A surface that mixes positive charges with aromatic rings poses two chemical problems at once: a binder must compensate charged groups for the water it displaces, and it must fit closely against the nonpolar side chains between them. The site considered here lies on a transcriptional coactivator p15 (PC4) C-terminal domain-containing protein from Candidatus Bipolaricaulota, where strands bearing phenylalanine and tyrosine adjoin loops bearing lysine and arginine.

Target sequence: MDNERVIVEFERGAGQKVVVRQTEFRGKAYLDLRQFFQGDDGQWLPTKKGVSLPWELRAALIEALQKEEP

Starting antibody Fv: VH: QVQLQQSGPRLVRPSQTLSLTCAISGDSVSAPGKTWSWIRQSPSRGLEWLGRTLYYGQWENDYAVSVKSRITVNPDTSRNQFTLQLNSVTPEDTALYYCARGTLTGPFLHEYFDYWGQGTLVTVSS VL: QSALTQPASVSGSPGQSITISCTGTSSILGDYVAVSWYQQHPDKAPKVLLYEDDKRASGVSSRFSGSKSGNTASLTISGLQAEDQADYHCSSDAPGNTQVFGGGTKLTVL

Structure prediction before any mutation:
């Protein structure tokens, strides 16, 4: 069963955004950060510019980010 | 049906620029979810991906490290084609050159090459 | 040397099954990355057989199947036929938003 859930989006201007989502590939879940662009019909489409982290590692990422000073 | 038709010279002198053209029918060079690559083949190195162009609301390019300083891949929307320019060629650039359409698939947009041109054997020799 | 390693040659008899491997490091063929497979007859351009490890391209016979386990992808050809004699290439995404091909495998049908 494919689970794809948008968590948050960040506008980048000029028809571009970064989408943070949970997605599934070959039975495993991932935290995915990916650039999207807006096509001529107004639909948002993914790009190859992105990275994925195994979903179980998201807690370690959150902990690491929370330790950083603003 | 999607077809890719290659053209360009078959003999290039060392230090010159290799230029090839790939004309597209049955699809658009700016089609979403598609990529446009040059791939070469030689007995010593097998298939070697050189670079691509693709449209994400603006044109973007990615190039193999081995040729990045010498390569340009350009789309031409008015003629519905894309070109390879490889500068400063040496005999090691002698190869059979293919253009190829890539299709992006899956949640991470893995690329596979579903249509290929007929190939152009380019010899770099004095 | 290619970052994806294939055997240089394999052989089989008509009606048999054969498997061609494609092995990389975890950064090349880990769980995140998918492999595509291409068949190339002499003097012809490659033709895609499989993408996303095991999905057949349009018009490709079900005799061709694929799998991936750990850092090794596999192409299996069942019911081997004379026209399967060709070169076979694997490909995957590679670091820096690039692509890489394996060294290729020559299949001989005896």
């Amino acid at each position: 069963m494919d689970n794809e859930r948008v968590i948050v989006e960040f506008e980048r201007g000029a028809g571009q955004k970064v989408v943070v989502r949970q997605t599934e590939f070959r039975g495993k879940a991932y935290l995915d950060l990916r650039q999207f662009f807006q096509g001529d019909d107004g639909q948002w489409l993914p790009t190859k510019k992105g990275v994925s982290l195994p979903w179980e590692l998201r807690a370690a990422l959150i902990e690491a980010l929370q330790k950083e000073e603003p | 049906q999607v077809q890719l038709q290659q053209s360009g010279p078959r003999l290039v002198r060392p230090s010159q620029t290799l230029s090839l053209t790939c004309a597209i029918s049955g699809d658009s060079v700016s089609a979403p979810g598609k990529t446009w690559s040059w791939i070469r083949q030689s007995p010593s190195r097998g298939l070697e991906w050189l670079g691509r162009t693709l449209y994400y609301g603006q044109w973007e390019n990615d190039y193999a490290v081995s040729v990045k300083s010498r390569i340009t891949v350009n789309p031409d929307t008015s003629r519905n084609q894309f070109t390879l320019q490889l500068n400063s060629v040496t005999p090691e650039d002698t190869a059979l050159y293919y253009c190829a359409r890539g299709t992006l698939t899956g949640p991470f947009l893995h690329e596979y090459f579903d249509y290929w041109g007929q190939g152009t054997l380019v010899t770099v020799s004095s | 040397q290619s970052a994806l390693t294939q055997p240089a040659s394999v052989s089989g008899s008509p009606g048999q099954s054969i498997t061609i491997s494609c092995t990389g490091t975890s950064s090349i063929l880990g769980d995140y990355v998918a492999v595509s497979w291409y068949q190339q007859h002499p003097d012809k351009a490659p033709k895609v057989l499989l993408y996303e490890d095991d999905k057949r391209a349009s018009g490709v016979s079900s005799r061709f199947s694929g799998s991936k386990s750990g850092n090794t992808a596999s192409l299996t050809i069942s019911g081997l036929q004379a026209e399967d004699q060709a070169d076979y290439h694997c490909s995957s995404d590679a670091p820096g938003n690039t692509q890489v091909f394996g060294g290729g495998t020559k299949l001989t049908v005896l």

All structures and outcomes below are computed, so they describe predicted binding and not measurements. The prefixes H: and L: mark the binder's heavy and light chains, unprefixed residues belong to the target, and numbering is sequential along each chain. Each variant is built on and compared with the baseline, the best design up to that point.

## Variant 1

Together, H:Pro107→Thr and H:Phe108→Tyr in CDR-H3 lower computed binding. The proline lies against Thr23 and Phe25 and makes a backbone hydrogen bond with Arg21, whereas threonine keeps only Thr23. The phenylalanine nestles among Thr23, Phe25, Tyr30, Asp32 and Ser52; tyrosine adds a hydrogen bond to Thr23 but leaves Asp32. Backbone hydrogen bonds from L:Asp31 and L:Val33 to Arg26 also disappear. Either change could be responsible.

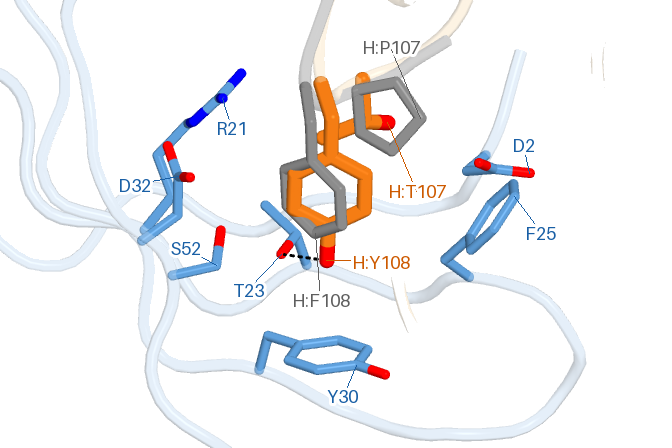
H:Pro107→Thr and H:Phe108→Tyr near Arg21, Thr23, Phe25 and Tyr30, with old side chains gray, new ones orange and target residues blue. In every panel, a dashed line is a polar contact in that particular model; the text follows the consensus of the predictions, so the two can differ.

## Variant 2

H:Tyr56→Arg in CDR-H2 is predicted to be very harmful. The tyrosine rests on Phe37, Thr47 and Lys48 and hydrogen-bonds to the Lys48 backbone, with a further backbone hydrogen bond to Gln16. The arginine variant cannot be placed reliably on the target, plausibly because its positive charge is repelled by Lys48 and Lys49.

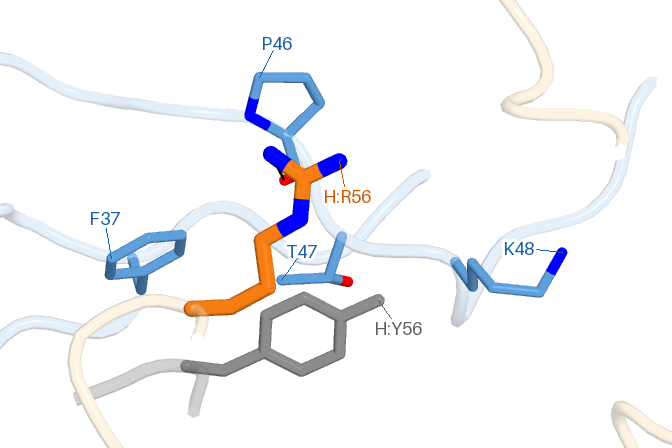
H:Tyr56→Arg beside Phe37, Thr47 and Lys48.

## Variant 3

When H:Tyr56→Arg is paired with L:Gly30→Asn in CDR-L1, computed binding falls steeply. The glycine only grazes Arg26, and the altered complex has no dependable geometry. Arginine alone suffices for a large loss, so little can be inferred about the asparagine.

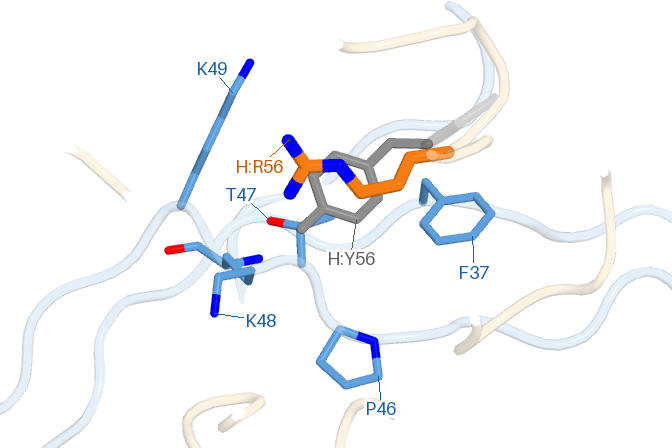
H:Tyr56→Arg with Phe37 and the stretch from Pro46 to Lys49.

## Variant 4

The combination of H:Tyr56→Val and H:Glu111→Trp in CDR-H3 underperforms severely in silico. Its binding mode is uncertain, leaving the explanation tentative. Valine may be too short to replace the tyrosine's contacts and lacks a polar tip, while tryptophan substitutes bulk for a negative charge at the fringe of Lys48.

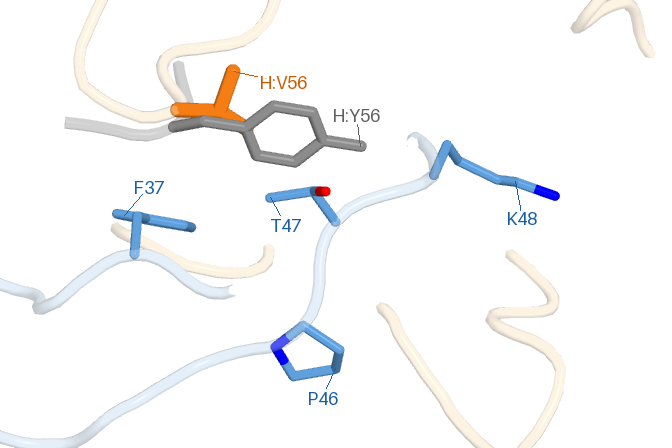
H:Tyr56→Val near Phe37, Thr47 and Lys48.

## Variant 5

H:Phe108→Asp is expected to reduce affinity. Aspartate forms a salt bridge with Arg34 and a hydrogen bond to Ser52, but surrenders the ring's broad packing and approaches the like-charged Asp32. Elsewhere, L:Glu52 meets Phe25 and the CDR-L1 backbone bonds to Arg26 are lost. The new polar contacts apparently cannot repay the loss of nonpolar burial.

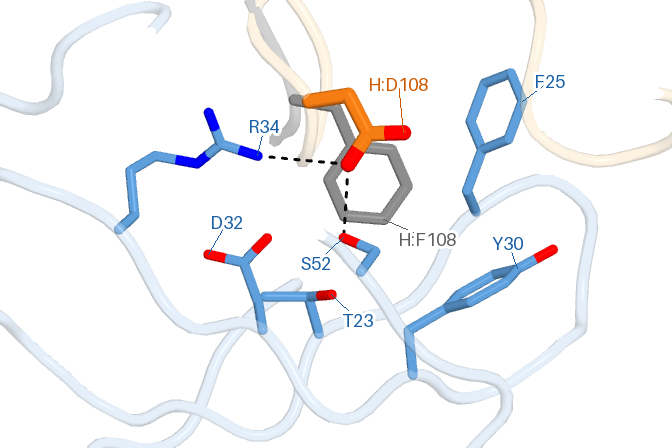
H:Phe108→Asp among Phe25, Tyr30, Asp32, Arg34 and Ser52.

## Variant 6

With H:Glu111→Arg and the CDR-L2 change L:Asp53→Glu, computed binding goes down sharply. L:Asp53 forms a salt bridge with Arg26 in the baseline, but the variant yields no trustworthy structure for comparison. Charge reversal near Lys48 seems a likelier cause than lengthening an acid, although the two are not separated.

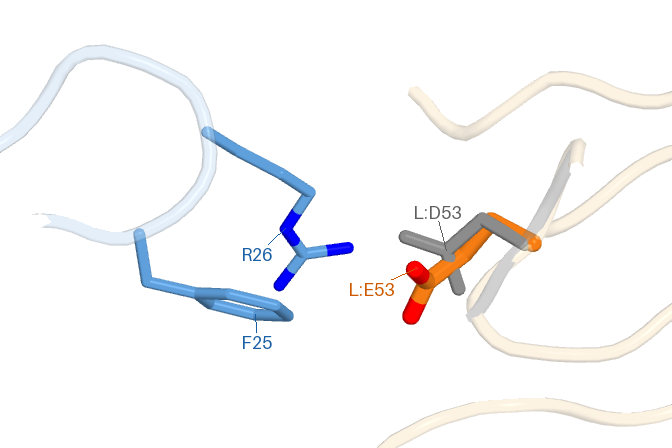
L:Asp53→Glu near Phe25 and Arg26, with the variant superimposed on the baseline's pose.

## Variant 7

H:Phe108→Leu with L:Ala34→Gly in CDR-L1 is predicted to be harmful. Leucine retains only Phe25 of the ring's partners, while the light-chain position remains marginal to Phe25. L:Glu52 gains contact with Phe25 and L:Asp54 pairs with Arg26, but H:Pro107 leaves Phe25 and the CDR-L1 backbone releases Arg26. Hydrophobicity without the ring's breadth may be insufficient here.

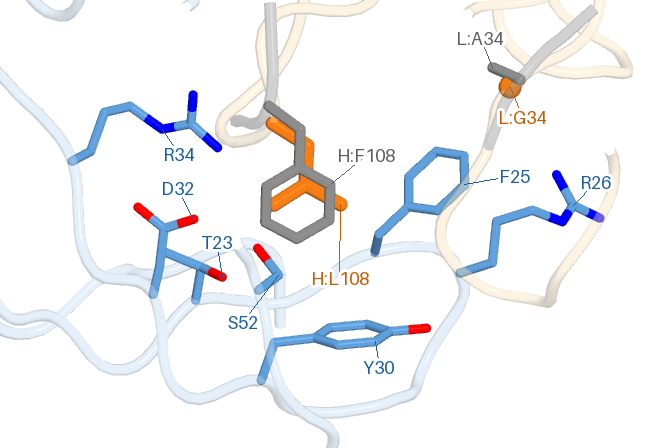
H:Phe108→Leu and L:Ala34→Gly with Phe25, Arg26 and Tyr30.

## Variant 8

H:Tyr56→Glu raises computed binding and enters the baseline. Glutamate preserves the packing against Phe37 and Thr47 and the hydrogen bond to the Lys48 backbone. H:Leu54 takes over packing against Lys48, although the salt bridge from L:Asp93 to that lysine is lost. Set beside the arginine result, this suggests that negative charge suits the position, and that a ring is unnecessary.

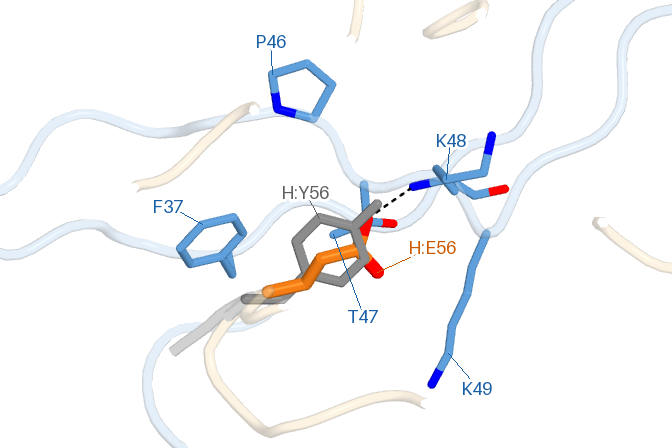
H:Tyr56→Glu beside Phe37, Thr47, Lys48 and Lys49.

## Variant 9

Introducing H:Glu56→Met and H:Pro107→Tyr is expected to reduce affinity greatly. Methionine touches Phe37, Thr47 and Lys48 but supplies neither the charge nor the hydrogen bond. Tyrosine abandons Arg21 and Phe25 for Thr23 and the N-terminal Asp2, Asn3 and Glu4. Packing by H:Leu54, H:Glu60 and H:Phe108 also thins, so both loops may contribute.

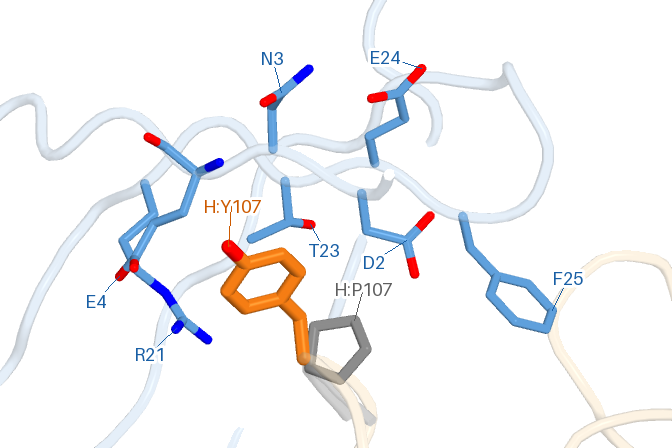
H:Pro107→Tyr with Asp2, Asn3, Glu4, Thr23 and Phe25.

## Variant 10

H:Gly33→Leu in CDR-H1 leaves computed binding about level and is not retained. Glycine has no persistent partner, whereas leucine reaches Pro46. H:Phe108 meanwhile loses Thr23, which may offset the added contact.

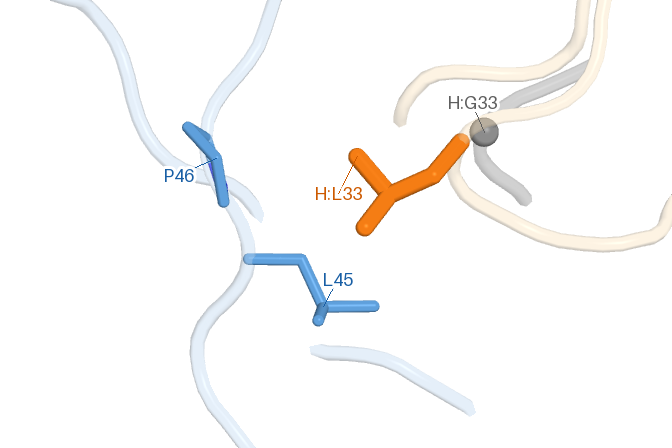
H:Gly33→Leu next to Leu45 and Pro46.

## Variant 11

H:Glu60→Asp in CDR-H2 is predicted to be harmless but no advantage, so glutamate stays. The shorter acid stops packing against Lys49 yet keeps the salt bridge, suggesting that charge matters more here than length.

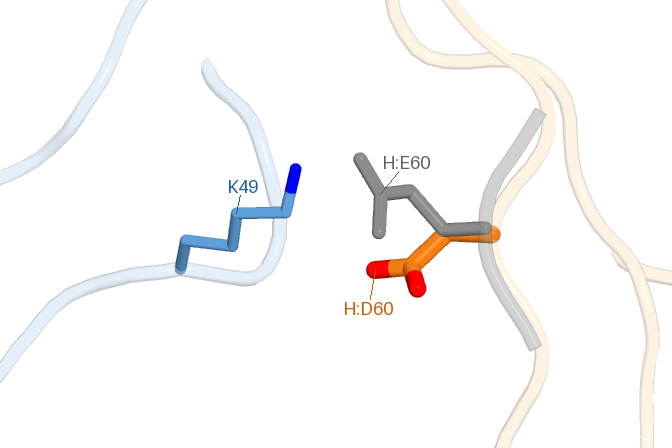
H:Glu60→Asp beside Lys49.

## Variant 12

The variant carrying H:Pro107→Gln and L:Asp53→Glu underperforms in silico. Glutamine touches Thr23 but forfeits the proline's contacts with Arg21 and Phe25, and H:Phe108 slips from Asp32. Since L:Glu53 keeps the Arg26 salt bridge and adds packing, suspicion falls mainly on removing the proline, whose ring may shape CDR-H3.

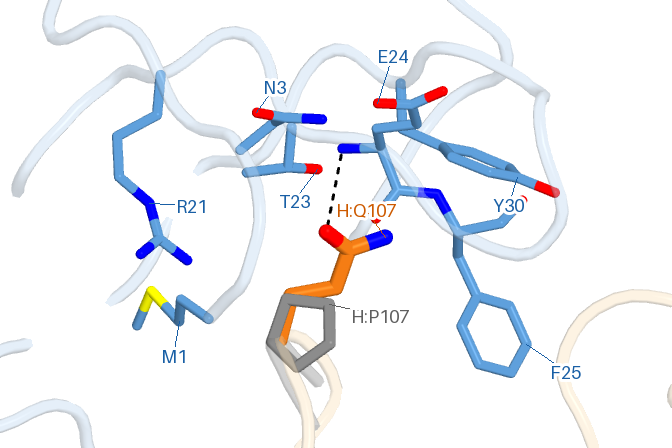
H:Pro107→Gln near Arg21, Thr23 and Phe25.

## Variant 13

Computed binding drops far below the baseline with H:Glu56→Tyr and L:Asn97→Asp in CDR-L3. Tyrosine regains its packing against Lys48, while H:Leu54 and H:Glu60 cease to pack against Lys48 and Lys49, respectively. Undoing the glutamate probably explains part of the decline. Both light-chain residues merely brush Lys48, so the contacts do not account for its full size.

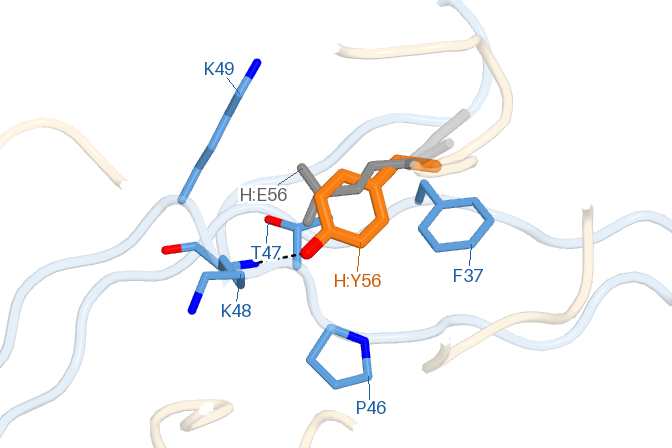
H:Glu56→Tyr with Phe37, Thr47, Lys48 and Lys49.

## Variant 14

L:Tyr32→Lys in CDR-L1 and L:Asp53→Ile are jointly expected to enhance affinity, and both are carried forward. Lysine maintains contact with Tyr30 and adds a hydrogen bond to the Ser52 backbone. Isoleucine exchanges the Arg26 salt bridge for packing against Phe25 and Arg26. L:Asp54 now pairs with that arginine, perhaps making the exchange affordable, and L:Glu52 meets Phe25, although H:Phe108 loses Asp32. The gain cannot be divided between the changes.

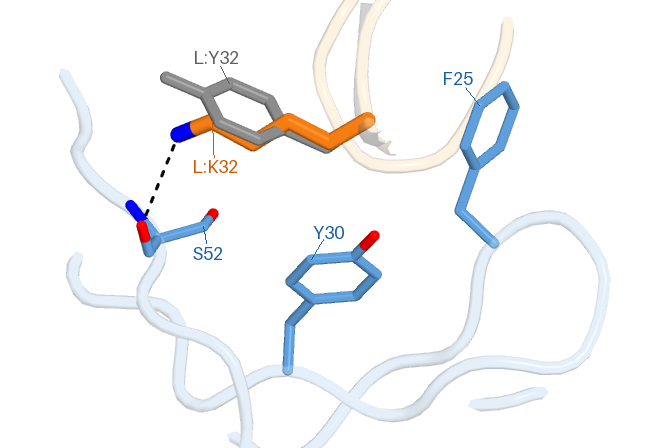
L:Tyr32→Lys near Phe25, Tyr30 and Ser52.

## Variant 15

L:Gln99→Ile in CDR-L3 makes no appreciable difference to predicted binding, and the baseline stands. Consistent with this, neither side chain has lasting contact with the target.

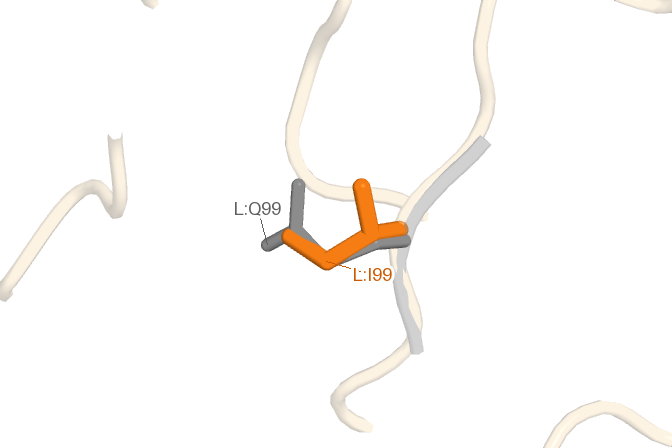
L:Gln99→Ile, with no target residue near enough to be drawn.

## Variant 16

Combining H:Gly33→Leu with L:Val33→Gly in CDR-L1 outperforms the baseline in silico, and both changes are kept. Leucine again reaches Pro46, while the light-chain position only skims Phe25 before and after. H:Arg52 settles against Lys48 and framework L:Lys68 gains a backbone hydrogen bond with Arg26, but H:Pro107 loses Arg21, H:Phe108 loses Thr23 and L:Ile53 loses Phe25. Because leucine alone is neutral on an earlier baseline, the benefit may depend on the glycine or the altered context, perhaps through a small repositioning of the loops.

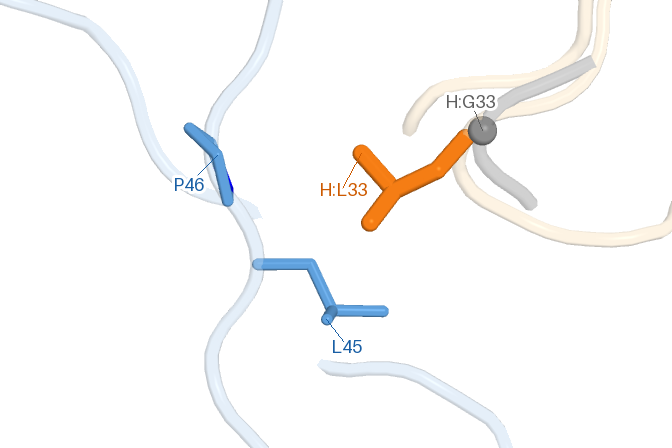
H:Gly33→Leu alongside Leu45 and Pro46.

## Variant 17

H:Leu109→Ala in CDR-H3, together with L:Lys32→His, is predicted to be harmful. Leucine spans Pro46, Thr47 and Lys48, whereas alanine engages only Lys48, albeit with a backbone hydrogen bond. Histidine keeps Tyr30 but drops the bond to Ser52, and L:Lys68 loses its bond to Arg26. These losses apparently outweigh the contacts that H:Pro107 and H:Phe108 recover.

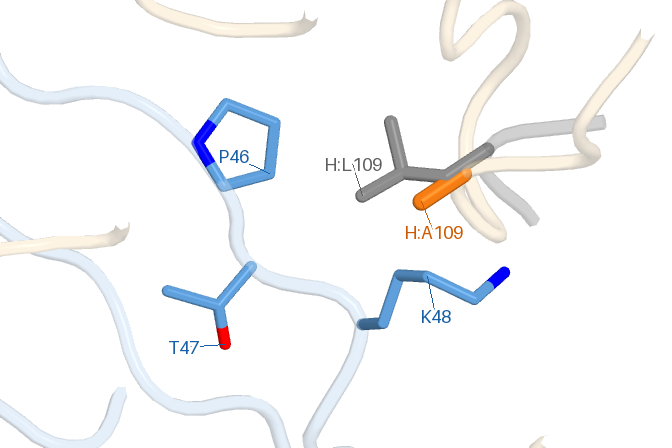
H:Leu109→Ala beside Pro46, Thr47 and Lys48.

## Variant 18

With H:Leu54→Phe in CDR-H2 and H:Leu109→His, computed binding goes down. Phenylalanine still meets Lys48, and histidine still covers Pro46 through Lys48, adding a backbone hydrogen bond. Although L:Lys32 gains packing against Ser52, H:Leu33, H:Arg52 and H:Glu60 lose theirs against Pro46, Lys48 and Lys49, respectively. One or both rigid rings may disturb the fit of these neighbours.

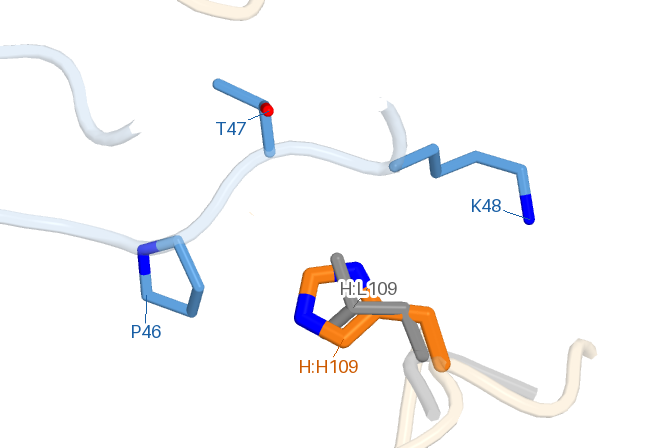
H:Leu109→His near Pro46, Thr47 and Lys48.

## The resulting design

Variant 16 is the best of the series, with predicted binding far above that of the starting Fv. It carries H:Gly33→Leu, H:Tyr56→Glu, L:Tyr32→Lys, L:Val33→Gly and L:Asp53→Ile.

Final sequence: VH: QVQLQQSGPRLVRPSQTLSLTCAISGDSVSAPLKTWSWIRQSPSRGLEWLGRTLYEGQWENDYAVSVKSRITVNPDTSRNQFTLQLNSVTPEDTALYYCARGTLTGPFLHEYFDYWGQGTLVTVSS VL: QSALTQPASVSGSPGQSITISCTGTSSILGDKGAVSWYQQHPDKAPKVLLYEIDKRASGVSSRFSGSKSGNTASLTISGLQAEDQADYHCSSDAPGNTQVFGGGTKLTVL

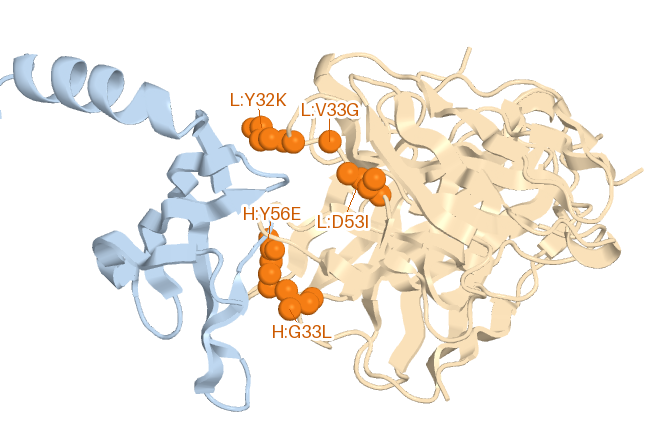
The final complex, with the target pale blue, the binder pale orange and side chains that differ from the start as orange spheres.

Around Lys48 and Lys49, the predictions favor acids supported by aliphatic packing. H:Glu56 lies against Phe37 and Thr47 while bonding to the Lys48 backbone, L:Asp93 pairs with Lys48, and either acid serves at H:60 opposite Lys49. Leucines at H:33, H:54 and H:109 cover the stretch from Pro46 to Lys48.

On the strands bearing Phe25 and Tyr30, they favor the constrained H:Pro107 and the broad nonpolar ring of H:Phe108. Alongside these, L:Lys32 reaching the Ser52 backbone and L:Ile53 resting against Arg26 are favored as a pair, so even this basic site can accommodate a positive charge that has a suitable partner.

The clearest choices to avoid are arginine at H:56 and aspartate at H:108, each predicted to be harmful alone. With the lesser certainty of paired changes, the predictions also disfavor replacing H:Pro107, H:Leu109 or H:Glu111, or exchanging H:Phe108 for leucine or tyrosine.